Biochemist: The target is a bacterial monooxygenase: MKNPVGPVLRVSDETDKIVAAIEDDNPDREIEIIDRGAYLRVQAEDRLVLTESSLQNYLGSDYRIRSLEAVLSSFSGRVATESDSITWYSGQSGRTGNIAQEGDKQ

The starting nanobody, numbered sequentially along its chain, is: EVQLVESGGRLVRTGGSLRLSCAASGFTKSPHTQGWFRQAPGKEREVVAAIYRDGGGKWHADSVKGRFTISRDNAKNTVYLQMNSLKPEDTAVYYCAAGSKYNISVETFQYWGQGTQVTVSS

Modelled complex:
């Protein structure tokens, strides 16, 4: 995988359902899940989206994008957060003049 | 050889209860996600409930919440579906399934049982 992007999730009672929502929102992408015991690294090439609608389908109608703050420990790539979705994406090529946000590399 | 074997389907009256069992064998370790699906005549197969390995969560379709409960006995490698307050619309062939992905759809489950018929009479 050349440009892996996506969240690193603290393992909790919600984690399996969050991963399920990610898989629902990215049906045409190969999603790699790397189990690090206390953390799951969830990543895809170039772009990964997670919607509030899919989260609510698995976690209940009161779940919000902000609820992810409790379980999101880090991420790879760049992030764009909107009111009803969060997207991880690769930085632009070159990266000259930009502060490219490199996710957790450990 | 991986096998999923359902049992417990039968004819019951409206308002009755039934427990389905799904015995799994041949896995080198427990499947990550197991679930129950059903298919009524002329309809697409739909998910009813799912359970994740290792004390993970349970998921139930809105149509069965409060009436159906999925559970697992890890010692027996067996997943159950307790079905209470049965209605005629619950009549279907019920399938046990297992897979390595987290999301719950027909396309993502790799192993399927042959199905057990549940018929709910008026």
């Amino acid at each position: 995988m050349k440009n892996p992007v996506g969240p690193v999730l603290r393992v909790s009672d919600e984690t399996d359902k969050i991963v399920a929502a990610i898989e629902d929102d990215n049906p045409d992408r190969e999603i790699e899940i790397i189990d690090r015991g206390a953390y799951l690294r969830v990543q895809a090439e170039d772009r990964l989206v997670l919607t509030e609608s899919s989260l609510q389908n698995y976690l209940g109608s009161d779940y919000r994008i902000r609820s992810l703050e409790a379980v999101l420990s880090s991420f790879s790539g760049r992030v764009a957060t909107e009111s009803d979705s969060i997207t991880w994406y690769s930085g632009q090529s070159g990266r000259t003049g930009n502060i490219a946000q490199e996710g957790d590399k450990q | 050889e991986v096998q999923l074997v359902e049992s417990g389907g039968r004819l019951v009256r409206t308002g009755g209860s039934l427990r389905l069992s799904c015995a799994a064998s041949g896995f080198t370790k427990s499947p990550h996600t197991q679930g129950w699906f059903r298919q009524a005549p002329g309809k697409e197969r739909e998910v009813v409930a799912a359970i994740y390995r290792d004390g993970g969560g349970k998921w139930h379709a809105d149509s069965v919440k409060g009436r159906f409960t999925i559970s697992r006995d890890n010692a027996k490698n067996t997943v159950y579906l307790q079905m209470n307050s049965l209605k005629p619309e619950d009549t279907a062939v019920y399938y046990c399934a297992a897979g390595s992905k987290y999301n719950i759809s027909v396309e993502t489950f790799q192993y399927w049982g042959q199905g057990t018929q549940v018929t709910v009479s008026s």

Structural biologist: All the structures and binding outcomes we discuss are computed predictions, not measurements.

Biochemist: The first trial is K101R, in the binder's CDR3. What is the predicted effect on binding?

Structural biologist: Decline, and a large one. Lys101 only grazes the target's Glu23, yet with arginine the nanobody has no reliable pose. The charge is unchanged, and so faint a contact doesn't explain the loss.

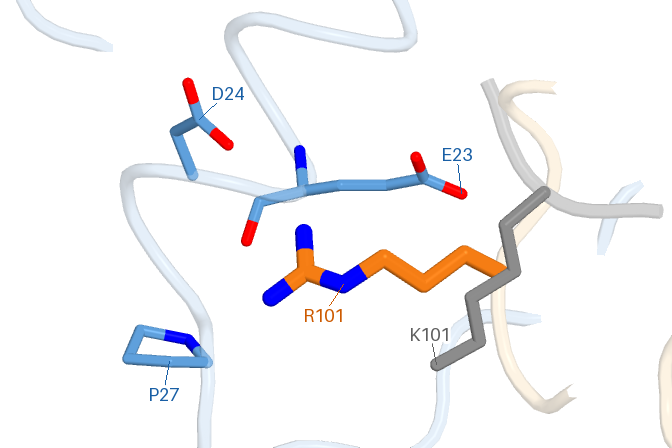
K101R near target Glu23, Asp24 and Pro27, with the old side chain gray, the new one orange and target residues blue. These views use one predicted model apiece and draw its polar contacts as dashes; a bond that most other predictions lack is treated as absent in the text.

Biochemist: Is Y102D, next door, expected to increase affinity?

Structural biologist: No; a large decrease is expected. Tyr102 lies against Asp16, Val19, Ala20 and Glu23 on a target helix and reaches Ile33 on a strand, while its backbone hydrogen-bonds to Glu23. The variant cannot be placed with confidence. Aspartate probably covers too little of this partly hydrophobic patch and brings negative charge near two acids.

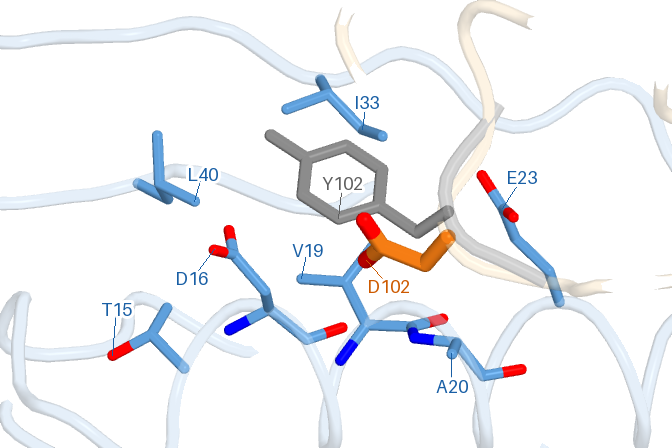
Y102D laid onto the earlier pose, with target Asp16, Val19, Ala20, Glu23 and Ile33.

Biochemist: Would you expect N103R to destabilise the complex?

Structural biologist: Yes, it is likely destabilised. Asn103 in CDR3 touches target Ala20 and Glu23, hydrogen-bonding to Asp24 and, through its backbone, to Glu23. Arginine keeps the backbone bond and forms a salt bridge with Asp24, but leaves Ala20. Elsewhere, binder Gly57 gains a hydrogen bond to target Asp16, while binder Trp59 loses one to target Asn57. The longer side chain may shift the nanobody enough to outweigh the charge pairing.

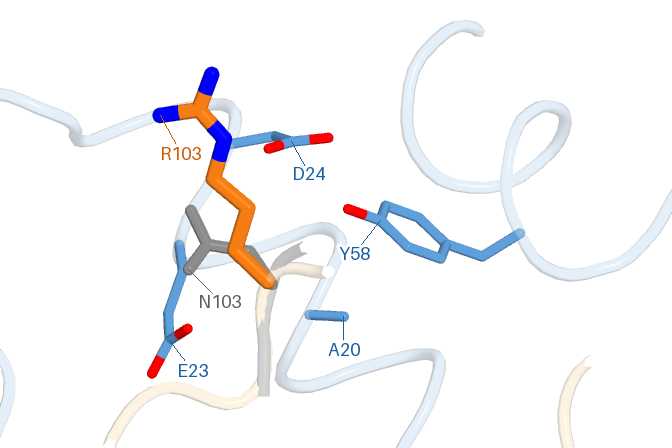
N103R beside target Ala20, Glu23 and Asp24.

Biochemist: With D54R, in CDR2, is binding tightened or loosened?

Structural biologist: Tightened, by the look of the prediction. Asp54 has no lasting contact, whereas arginine rests against Val11 in a target loop. Binder Lys101 also settles against target Glu23. Replacing a negative charge with a positive one plausibly suits this acidic surface. This variant becomes the template, the best design so far, on which further substitutions are made.

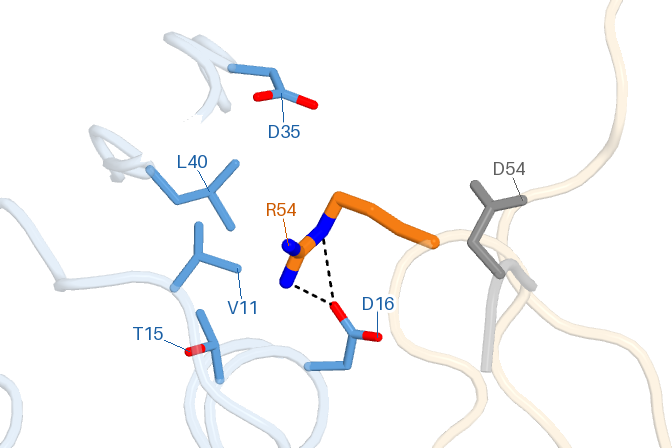
D54R with target Val11, Asp16 and Asp35.

Biochemist: Does I104V, in CDR3, improve binding?

Structural biologist: Yes, it is predicted to, and Val104 joins the template. Both residues lean on the target's Tyr58 and hydrogen-bond to it through their backbone. Valine is one carbon smaller and may fit more easily, but the unchanged contacts don't reveal the reason.

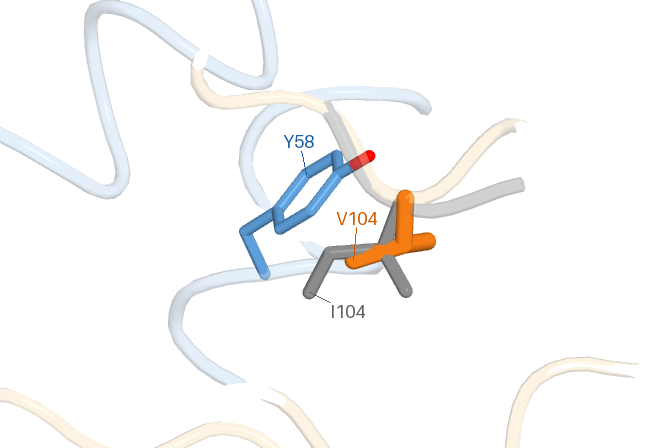
I104V next to target Tyr58.

Biochemist: Suppose Y102T is introduced. What happens to binding?

Structural biologist: Predicted binding decreases sharply, and no dependable pose remains. Threonine is uncharged, so repulsion cannot be the whole story at this position. Like aspartate, it probably cannot span the target surface from Asp16 to Ile33 as the ring does.

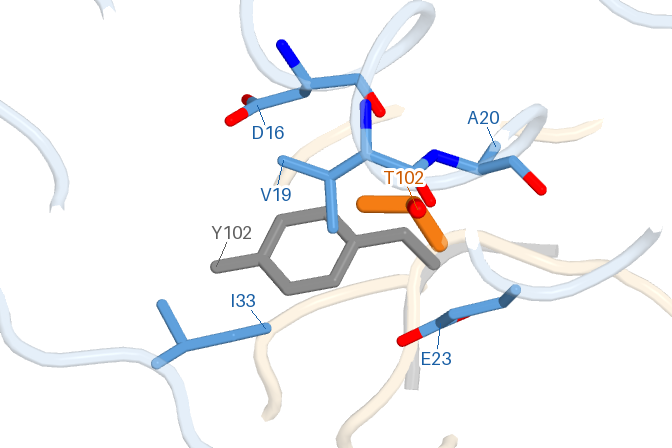
Y102T superimposed on the earlier pose, with target Asp16, Val19, Ala20, Glu23 and Ile33.

Biochemist: Sum up the predicted consequence of W59T+Y102K+N103H.

Structural biologist: Decline, a steep one, with no trustworthy pose. In the template, Trp59 of CDR2 sits against target Tyr58 and hydrogen-bonds to the backbone of target Asn57. This trial removes that ring, the Tyr102 ring and the Asn103 amide together. Losing Tyr102 could be enough, judging by the single substitutions, but the effects can't be separated.

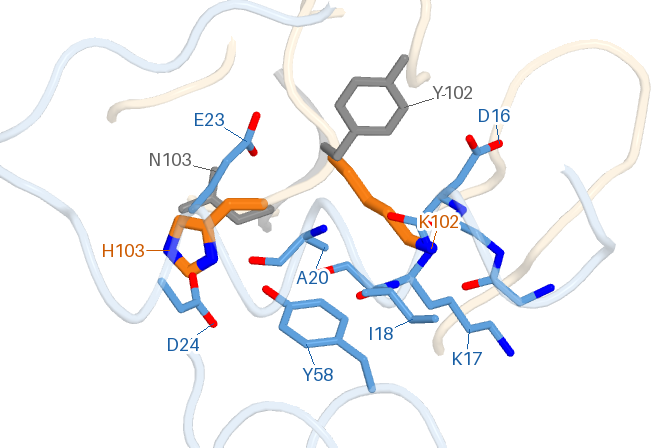
Y102K+N103H laid onto the earlier pose, with target Asp16, Ala20, Glu23 and Asp24.

Biochemist: Is G55Y+G57S+K58T, all in CDR2, expected to increase affinity?

Structural biologist: Yes, an increase is expected, and all three enter the template. Neither glycine has a steady partner. Tyr55 now covers the target loop at Val11, Ser12 and Asp13, and Ser57 hydrogen-bonds to the backbone of Asp13. Thr58 keeps the backbone hydrogen bond that Lys58 makes to target Lys17. Added contact surface may help, as may less positive charge near Lys17, but no single substitution can take the credit.

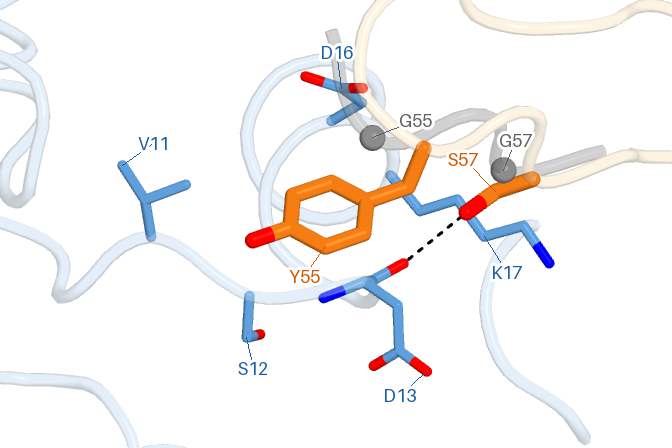
G55Y+G57S with target Val11, Ser12, Asp13, Asp16 and Lys17.

Biochemist: Would you expect Y102S+N103P+V104Q to destabilise the complex?

Structural biologist: Yes, severe destabilisation is predicted, and no convincing pose emerges. These CDR3 residues normally hold both the target helix around Glu23 and target Tyr58. Serine lacks the ring, proline has no backbone NH to donate a hydrogen bond, and glutamine makes a hydrophobic contact polar. Any of these could contribute.

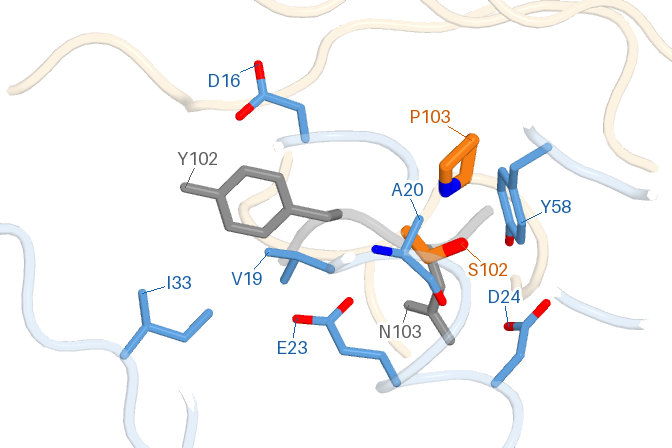
Y102S+N103P overlaid on the earlier pose, with target Val19, Ala20, Glu23 and Asp24.

Biochemist: With Y52H+T58Y+W59L, is binding tightened or loosened?

Structural biologist: Much loosened, according to the prediction. Tyr52 in CDR2 contacts target Asp16 and Lys17, while histidine keeps only Asp16. The binder's new Tyr58 merely brushes Lys17, without the backbone hydrogen bond. Leu59 hardly reaches the target's own Tyr58 and loses the bond to target Asn57. Contact thins at all three positions, so I can't blame just one.

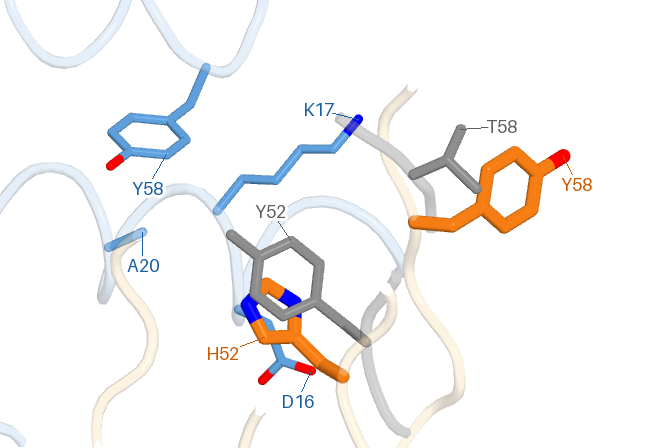
Binder Y52H+T58Y with the target's Asp16, Lys17, Ala20 and Tyr58.

Biochemist: Does Y52W improve binding?

Structural biologist: No, it's predicted to be roughly neutral, so the template keeps Tyr52. Tryptophan retains target Asp16 and Lys17 and adds target Tyr58, while binder Arg54 gains a hydrogen bond to the backbone of target Gly37. There seems to be room for a larger ring, but the extra contacts bring no clear benefit.

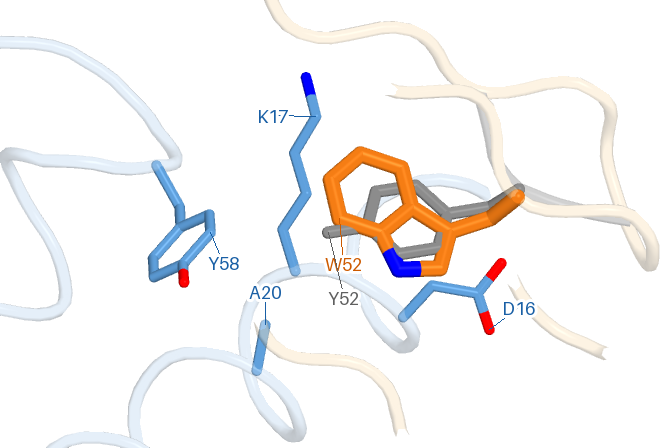
Y52W beside target Asp16, Lys17 and Tyr58.

Biochemist: What happens to binding if N103Y goes in?

Structural biologist: Predicted binding decreases greatly, and the nanobody has no well-defined placement. Asparagine sits close to target Ala20, Glu23 and Asp24. Together with the arginine result, this suggests that bulky side chains fit poorly against that part of the helix.

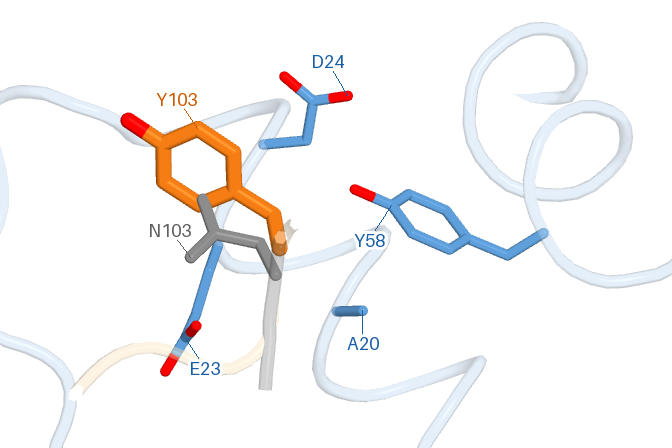
N103Y with target Ala20, Glu23 and Asp24.

Biochemist: Give me a verdict on the predicted effect of S105R, in CDR3.

Structural biologist: None, or nearly so, and the template stands. Ser105 has no persistent contact, and arginine only skims target Glu23, Asp24 and Pro27. Meanwhile, binder Asn103 trades its hydrogen bond with Asp24 for one with Glu23. The charge suits these acids, but the contact may be too glancing to matter.

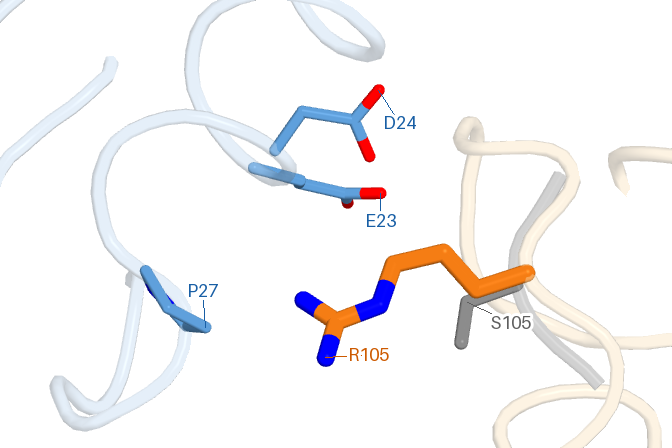
S105R near target Glu23, Asp24 and Pro27.

Biochemist: Is Y55T+K101S+N103S expected to increase affinity?

Structural biologist: No; little change is expected, and the template stays. Thr55 exchanges tyrosine's contacts with the target loop for packing and a hydrogen bond at target Asp16. Ser101 has much less contact with target Glu23 than lysine does. Ser103 gives up asparagine's packing but preserves the hydrogen bonds to target Glu23 and Asp24. Smaller residues seem tolerated here, though gains and losses could be cancelling.

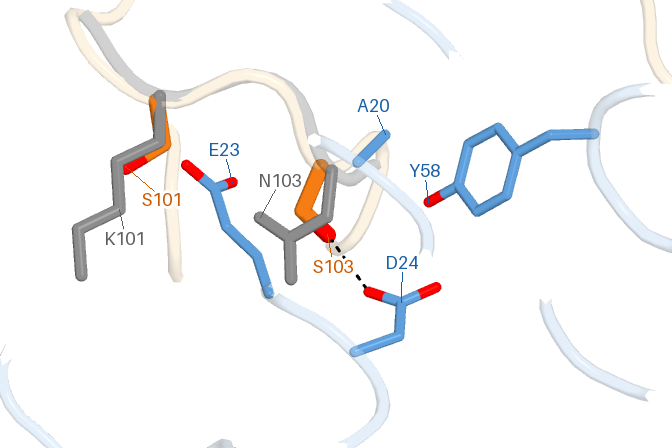
K101S+N103S with target Ala20, Glu23 and Asp24.

Biochemist: Would you expect S57E+N103S+S105R to destabilise the complex?

Structural biologist: No, the prediction is a more stable complex, and this becomes the template. Ser103 keeps the hydrogen bonds to target Glu23 and Asp24, and Arg105, unlike serine, lies against Asp24. Glu57 rests on target Asp13 instead of hydrogen-bonding to its backbone, and comes close to the like charge of target Asp16. Binder Arg54 gains contact with Asp16, perhaps offsetting that repulsion. The smaller Ser103 may make room for Arg105, which is neutral alone, but nothing isolates that pairing.

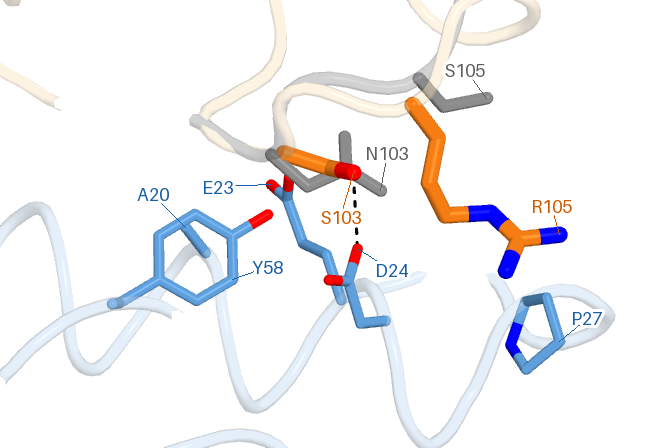
N103S+S105R with target Ala20, Glu23, Asp24 and Pro27.

Biochemist: With Y102F+S103K+R105K, is binding tightened or loosened?

Structural biologist: Loosened considerably, as modelled. Phe102 keeps all of tyrosine's contacts. Lys103 retains the backbone bond to target Glu23 and lies against it and Asp24, but loses serine's hydrogen bond to Asp24. Lys105 forms a salt bridge with Asp24, and binder Glu57 gains one with target Lys17. These contacts don't explain so large a drop. A long residue at 103 is a suspect, but the missing tyrosine hydroxyl or the loss of Arg105 could also matter.

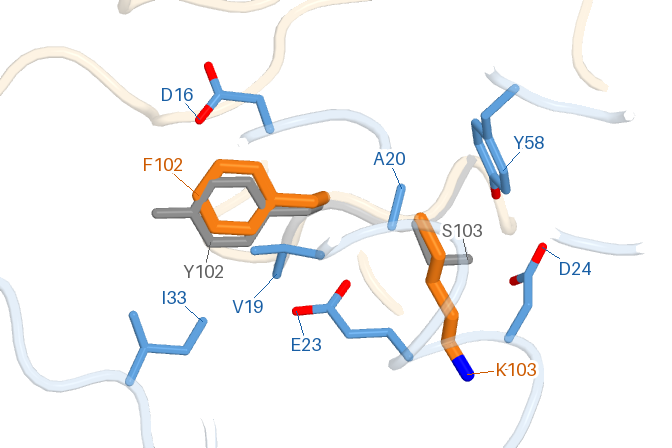
Y102F+S103K with target Asp16, Val19, Ala20, Glu23, Asp24 and Ile33.

Biochemist: Which design is best overall?

Structural biologist: The template carrying D54R+G55Y+G57E+K58T+N103S+I104V+S105R relative to the start. It is predicted to bind far better than the starting nanobody, and its interface is modelled with confidence. Its sequence is: EVQLVESGGRLVRTGGSLRLSCAASGFTKSPHTQGWFRQAPGKEREVVAAIYRRYGETWHADSVKGRFTISRDNAKNTVYLQMNSLKPEDTAVYYCAAGSKYSVRVETFQYWGQGTQVTVSS

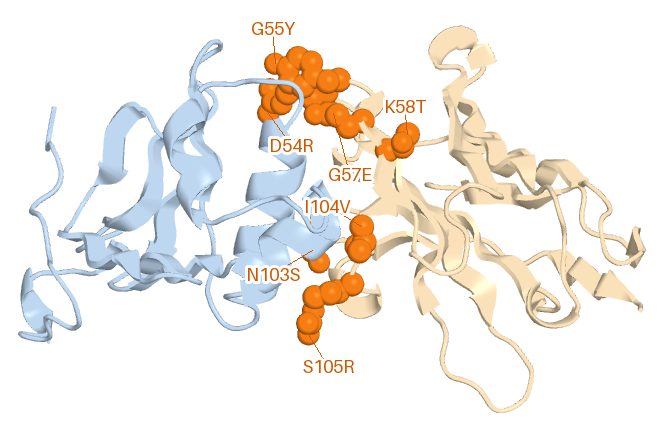
The whole final complex, with the target pale blue, the binder pale orange and side chains that differ from the start as orange spheres.

Biochemist: So what does this target want from a binder?

Structural biologist: The predictions favor a CDR3 that lays Tyr102 across the target's Asp16, Val19, Ala20, Glu23 and Ile33. Beside it, they favor a small polar residue at 103, serine or asparagine, hydrogen-bonding to target Glu23 and Asp24. Target Tyr58 is best met by a compact hydrophobic Val104 and by Trp59, although Trp59 is only ever replaced alongside other residues.

In CDR2, they favor a large aromatic at 52, a backbone hydrogen bond from 58 to target Lys17, and Arg54, which in the final design forms salt bridges with target Asp16 and Asp35. Binder Tyr55, Glu57 and Arg105 add contacts with target Val11, Asp13 and Asp24 respectively, though each arrives as part of a group.

The changes to avoid are small or charged replacements for Tyr102, bulky residues at 103 and arginine at 101. Although the site is acidic, positive charge is predicted to help only in particular places, and a new salt bridge does not guarantee a better design.